How does a small protein grip a surface where oily side chains lie among charged ones? The site considered here, on a TraR/DksA family transcriptional regulator from Rhizobacter sp., mixes leucines and alanines with arginines and an aspartate. A binder has to cover the nonpolar parts without stranding the polar groups beside them. All structures and outcomes below come from computational prediction, and no affinity has been measured.

Target sequence: MSPLTAQQTRSLELLLIEREKQLDAEIASARDATRQRNDARLGDVTDRKEGADQDVTEEVAEAETGRDITELNAVQAARLRLGAGLYGRCLDCAEPIAYARLQAQPAASRCARCQTGHEEKLGQQR

Starting binder, an 84-residue minibinder: SEDELERAEEKVRERLLANKDIVKVEATRRGGYITFRVTYKGDDGNDIFYLLLRREDGKIRLLSLDADDDYARRLARSINRELQ

Predicted starting complex, target first:
Amino acid sequence: MSPLTAQQTRSLELLLIEREKQLDAEIASARDATRQRNDARLGDVTDRKEGADQDVTEEVAEAETGRDITELNAVQAARLRLGAGLYGRCLDCAEPIAYARLQAQPAASRCARCQTGHEEKLGQQR
Amino acid sequence: SEDELERAEEKVRERLLANKDIVKVEATRRGGYITFRVTYKGDDGNDIFYLLLRREDGKIRLLSLDADDDYARRLARSINRELQ
């Protein structure tokens, strides 16, 4: 049984749907901008300074897109958990995730304690 | 089809259990998708992750229910390639 009321679950589902829509649009926009920069470089020979500025812009855009893709994966996984009846409980310890935490981070899969432990493990696996 | 999903379930179970670190695989069927609760050996005892198998856009796909579990995501991705 879900640790959330039906109203709480619906509210969080709407947040996930809206965030997914935003991320899809931002990723699509970033890919269009990359194509436009590539077309400009191929269509016109620009001076080296202008090409170097575009390379830095491209590197920043790729980093921003990578973060968006990572969050999109988390949002999509959270929606899968909703459909499977697993949303709202920590995947590590099975305890309810605080509603306030889910309001702030609807894609959270772990309670705050287990999230801290997970992040420590990732740092050690380096 | 249900036969396609059932064949995929057996292949997923086979591939998971071929991994020496995986201890147990418990599958639950729910209306057109299958959830796997996977128990594996961790450093300090057994640990658990979840995968979901469903038809998506005409393909059978295996998905991790935890985007922050890199092991589960990589394993799902590897098995997905074999399901195609």

In the starting model, binder Tyr50 rests on target Leu86 and Leu91, while binder Leu63 and Leu65 meet target Leu80. Binder Asp66 pairs with target Arg110, and binder Tyr33 lies against target Ala84. Each round makes a substitution in the binder and compares it with the reference, the best design so far.

Round 1 tries R30N, on the first strand, and predicted affinity is essentially unchanged. Arg30 only grazes target Ala84, and the shorter asparagine makes no lasting contact. There seems to be little to lose here, and the starting design remains the reference.

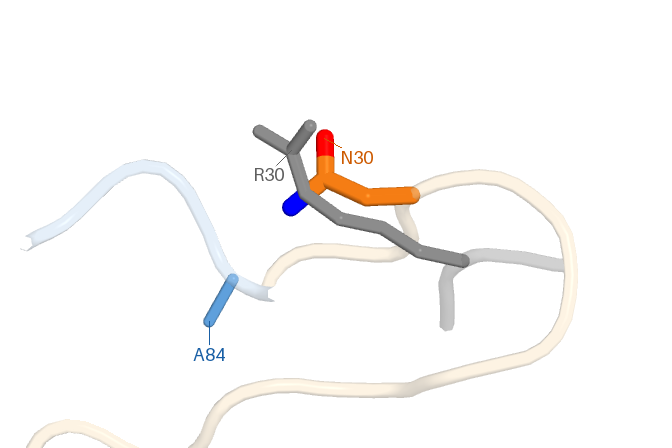
R30N beside target Ala84, with the old side chain in gray, the new one in orange and target residues in blue. The close-ups each come from a single predicted structure, whose polar contacts are dashed; a bond that most other predictions lack is treated as absent in the text.

In round 2, R54H on the third strand is predicted to impair binding. Both side chains merely brush target Leu80. Elsewhere, binder Tyr33 gives up its hydrogen bond to the backbone of target Gly83 and its hold on Ala84, leaning on Gly83 instead, while binder Leu52 settles against Leu80. Any effect of Arg54 is probably indirect, and it stays.

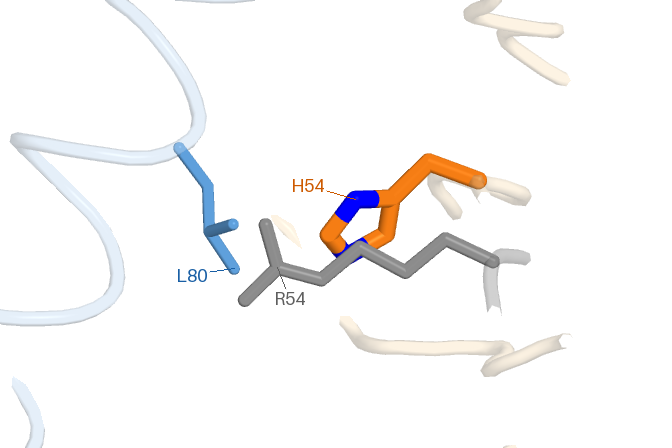
R54H with target Leu80.

Round 3 brings Y50R, also on the third strand, and predicted affinity falls sharply. Tyrosine lays its ring across target Leu86 and Leu91, whereas the arginine variant cannot be placed on the target with confidence. A flexible, charged side chain is plausibly a poor cover for leucines, so Tyr50 is retained.

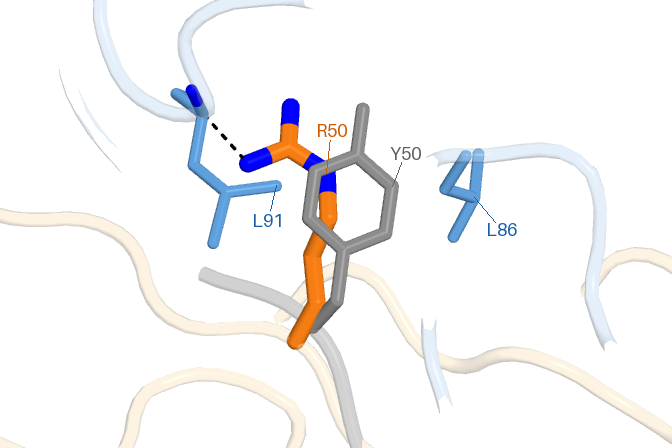
Y50R with target Leu86 and Leu91.

I48P, in round 4, is predicted to improve binding. Ile48, on the third strand, has no persistent target contact. Proline touches target Arg126 only lightly, but its binder neighbor Phe49 now packs against that arginine. Proline restricts the backbone and may hold the strand in a shape that presents Phe49. This variant becomes the reference.

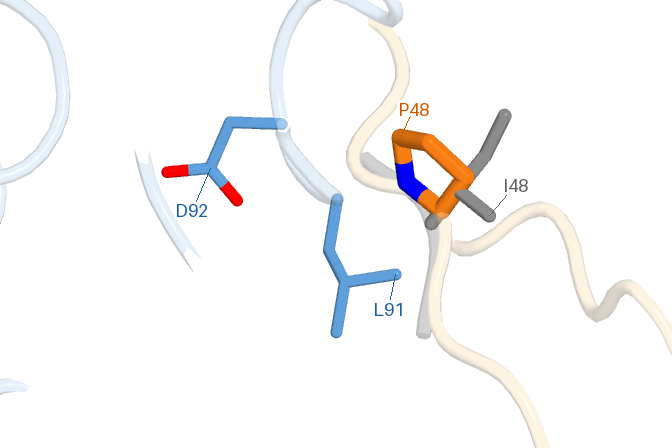
I48P with target Leu91 and Asp92.

With Y33H on the second strand in round 5, predicted affinity rises. Tyr33 hydrogen-bonds to the backbone of target Gly83 and packs against Ala84, while histidine just skims both. Binder Leu52, meanwhile, gains contact with target Leu80. The smaller ring may let the sheet settle better, although similar shifts accompanied the loss in round 2, so they are not a full explanation. His33 joins Pro48 in the reference.

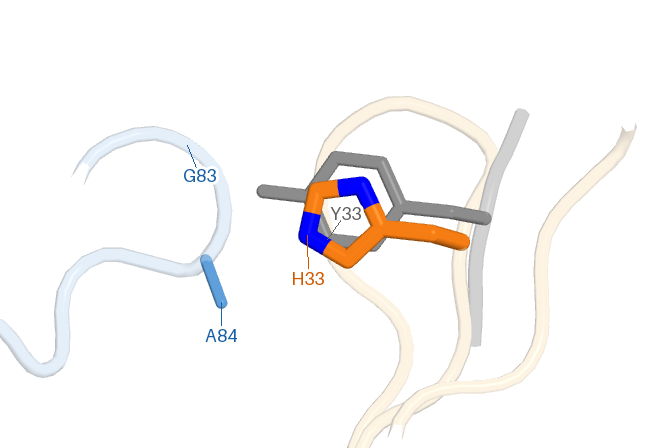
Y33H with target Gly83 and Ala84.

Round 6 reverses a charge in the first helix with E9R, which is predicted to be tolerated, with no gain. Neither side chain engages the target steadily, which probably explains the indifference. The reference keeps Glu9.

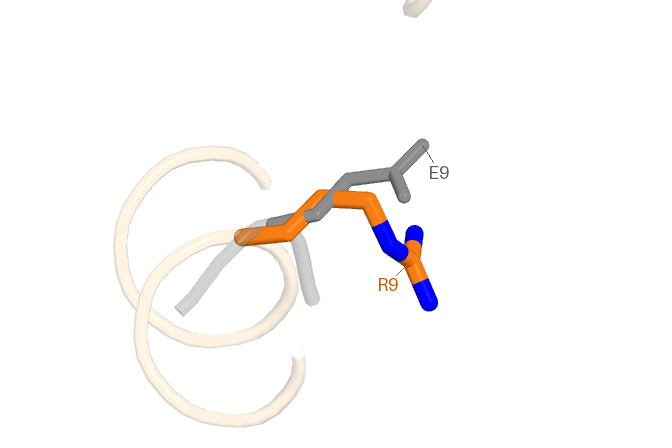
E9R, with no target residue near enough to draw.

The loop substitution G42E, in round 7, is predicted to be damaging. Neither residue holds a target contact, but binder Asp47 now lies close to target Asp92, bringing negative charges together. That repulsion may contribute, as may the loss of glycine's backbone freedom. Gly42 stays.

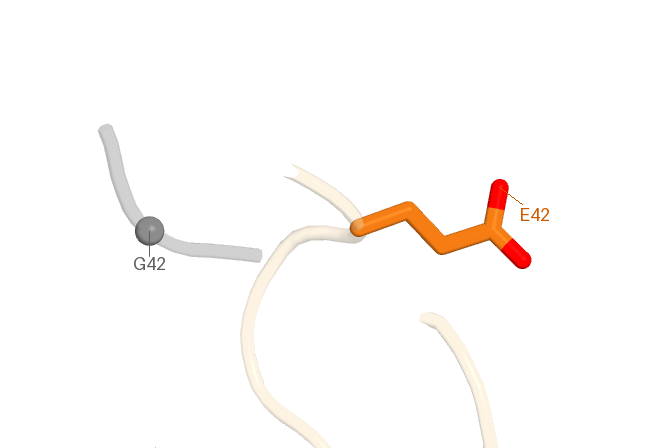
G42E, with the old binder laid onto the new pose and no target residue near enough to draw.

Round 8 revisits the third strand with P48Y, and predicted affinity falls. The light touch of proline on target Arg126 gives way to glancing contacts with Leu91, Asp92 and Ala94, and binder Asp68 gains a salt bridge to target Arg110. These additions do not account for a loss. With proline ahead of both isoleucine and tyrosine, backbone shape may matter more than reach, and Pro48 is kept.

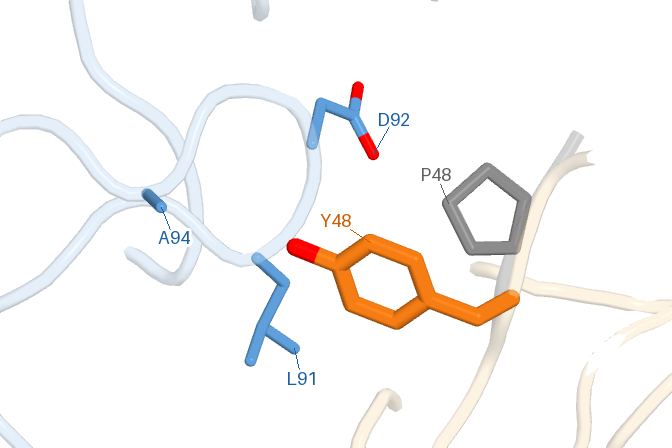
P48Y with target Leu91, Asp92 and Ala94.

In round 9, Y50H is predicted to weaken binding. Histidine still packs against target Leu91 but no longer against Leu86. Its smaller, more polar ring apparently covers only part of the patch that tyrosine spans, and the reference is unchanged.

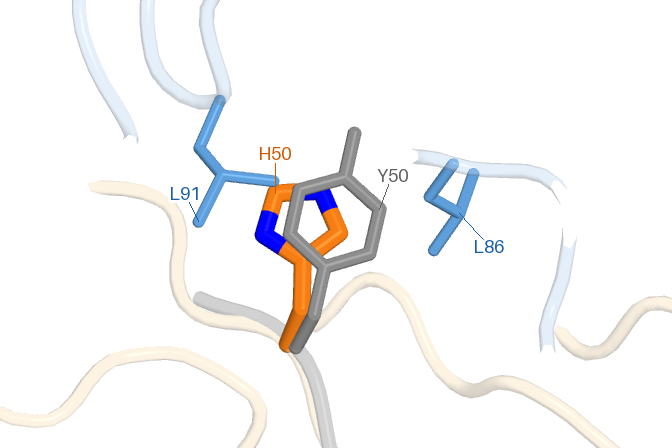
Y50H with target Leu86 and Leu91.

L65H, the loop substitution of round 10, is predicted to be severely damaging. Leu65 nestles against target Leu80 and Arg81 and hydrogen-bonds to Arg81 through its own backbone. With histidine, no reliable binding arrangement emerges. A flat, polar ring probably fits badly where a branched hydrocarbon meets a leucine and an arginine's aliphatic stem. Leu65 remains.

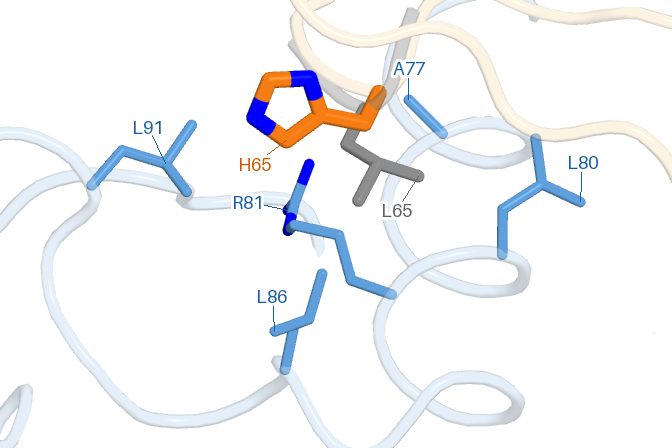
L65H with target Ala77, Leu80, Arg81, Leu86 and Leu91.

Round 11 tests Y50N, and predicted affinity drops steeply. Where tyrosine covers target Leu86 and Leu91, the small amide makes only faint contact with Leu91. Alongside the histidine and arginine results, this suggests that the position needs a broad, largely nonpolar face. The substitution is discarded.

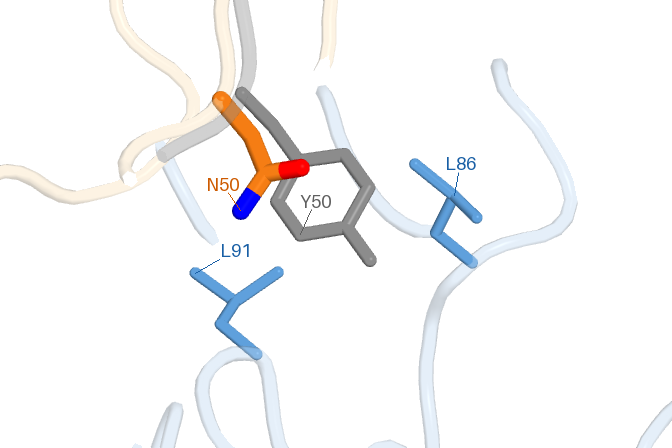
Y50N with target Leu86 and Leu91.

For L65S in round 12, the prediction is greatly impaired binding. The model again finds no dependable placement to replace the fit of Leu65 against target Leu80 and Arg81. Serine could in principle make the same backbone hydrogen bond, so the hydrophobic side chain is the likelier requirement. Leucine is retained.

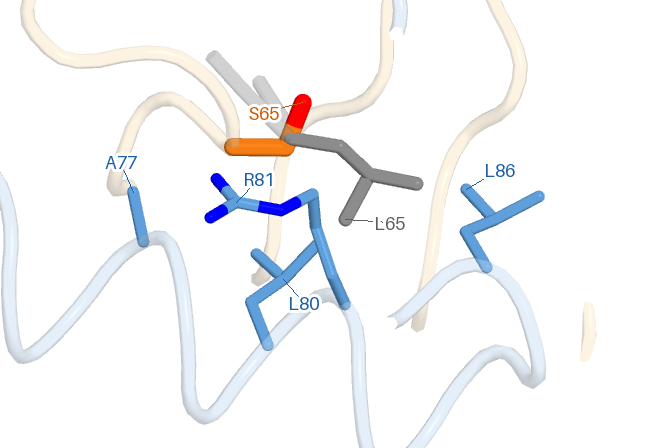
L65S with target Ala77, Leu80, Arg81 and Leu86.

Round 13 places Y40D on the second strand, and predicted affinity falls a long way. In the reference, Tyr40 packs against target Arg126, but aspartate makes no stable target contact despite its complementary charge. An aromatic face suits an arginine, and the short carboxylate may simply not reach it. The ring could also support the binder's fold. Tyr40 stays.

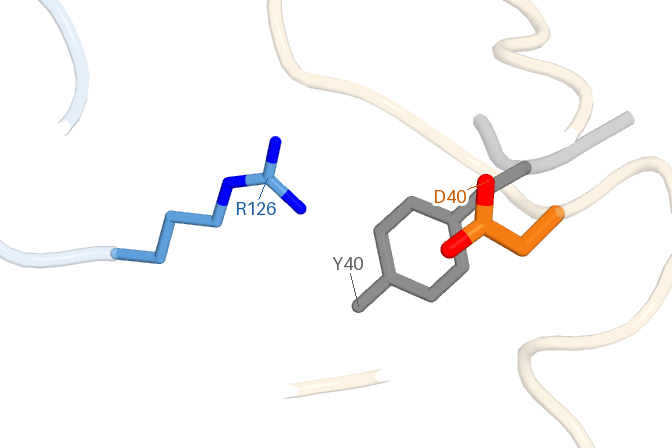
Y40D with target Arg126.

R54M, in round 14, is predicted to impair binding badly. Methionine, like arginine, scarcely meets target Leu80, yet the interface shifts. Binder Leu52 and Leu65 lose their packing on Leu80, and binder Tyr50 leaves target Leu86 while forming hydrogen bonds to Asp92 and the Leu91 backbone. Binder Asp47 also comes against target Lys121. The new contacts seem not to repay the lost hydrophobic ones, and Arg54 is kept.

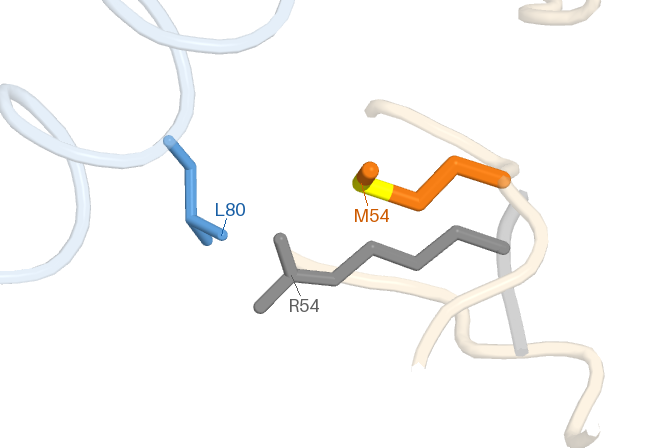
R54M with target Leu80.

Round 15 removes a charge from the third strand with D47N, and predicted affinity holds about level. Asp47 forms a salt bridge with target Arg126, whereas asparagine only brushes Arg126 and Asp92. The bridge may be worth little, or its loss may be offset by removing a negative charge near Asp92. With no gain, Asp47 remains.

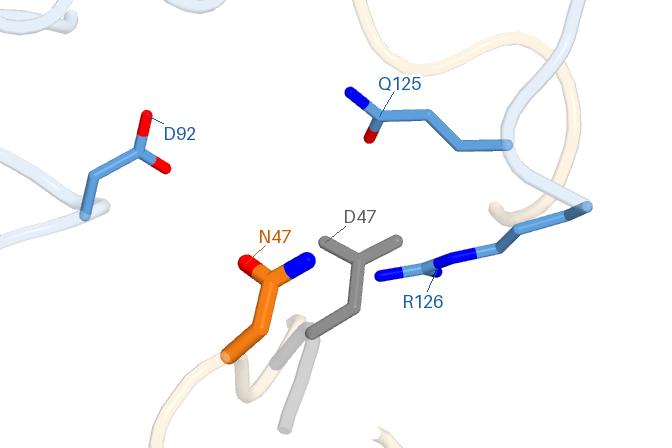
D47N with target Asp92, Gln125 and Arg126.

R30Y, in round 16, is predicted to be tolerated but no better. Arg30 packs against target Ala84 in the current reference, and tyrosine extends that contact to Gly83. Since asparagine was also neutral, this position appears to contribute little, and the reference stands.

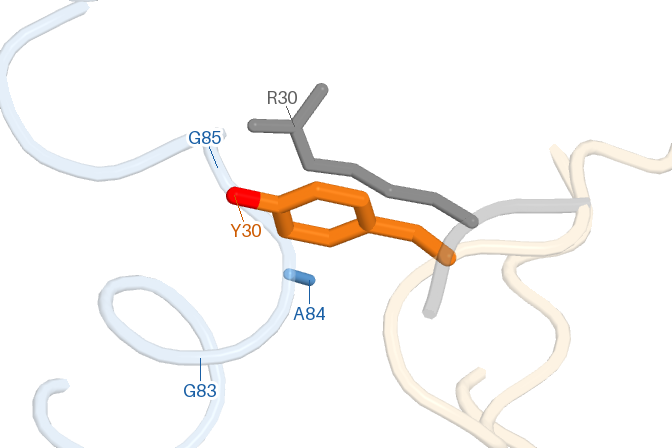
R30Y with target Gly83, Ala84 and Gly85.

In round 17, Y50W is predicted to be advantageous. Tryptophan preserves the packing on target Leu86 and Leu91 and adds a hydrogen bond to the Leu91 backbone. Indole offers a wide nonpolar face together with an NH donor. Tyrosine bonded to the same backbone in round 14 but let go of Leu86, so the benefit plausibly lies in doing both at once. Trp50 enters the reference.

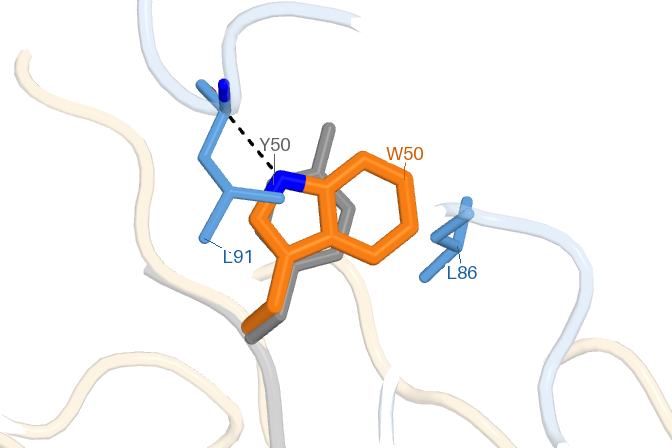
Y50W with target Leu86 and Leu91.

The best design overall carries I48P, Y33H and Y50W. Its interface is modelled with confidence, and its predicted binding is far better than that of the starting design.

Final binder: SEDELERAEEKVRERLLANKDIVKVEATRRGGHITFRVTYKGDDGNDPFWLLLRREDGKIRLLSLDADDDYARRLARSINRELQ

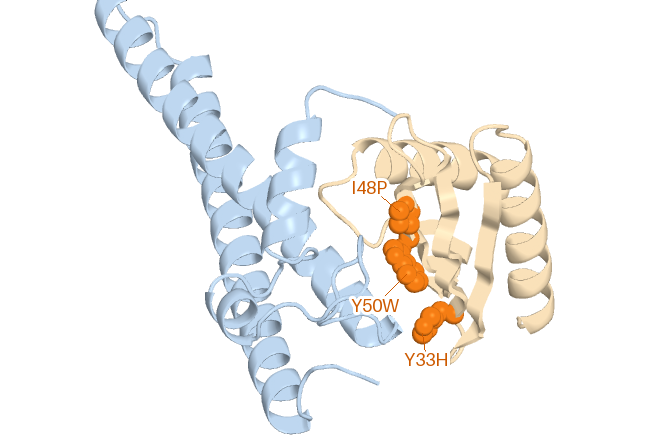
The whole final complex, with the target in pale blue, the binder in pale orange and the side chains that differ from the start as orange spheres.

For this target, the predictions favor thorough coverage of the leucines. Binder position 50 does best with a large aromatic, preferably tryptophan, spanning target Leu86 and Leu91. Position 65 favors leucine against target Leu80 and Arg81, with binder Leu52 and Leu63 also meeting Leu80. Target Arg126 is best served by keeping binder Tyr40, and in the final model binder Phe49 and Tyr71 also lie against it. Salt bridges from binder Asp47 and Asp69 to Arg126, and from Asp66 to target Arg110, complete the picture, though the Asp47 charge appears dispensable and the others are untested.

Around these contacts, the predictions prefer proline at binder position 48, histidine at 33, glycine at 42 and arginine at 54, probably for indirect reasons, while positions 9 and 30 accept the changes tried. They argue against small polar or charged side chains at 50, polar ones at 65 and aspartate at 40, and against trading leucine packing for extra hydrogen bonds.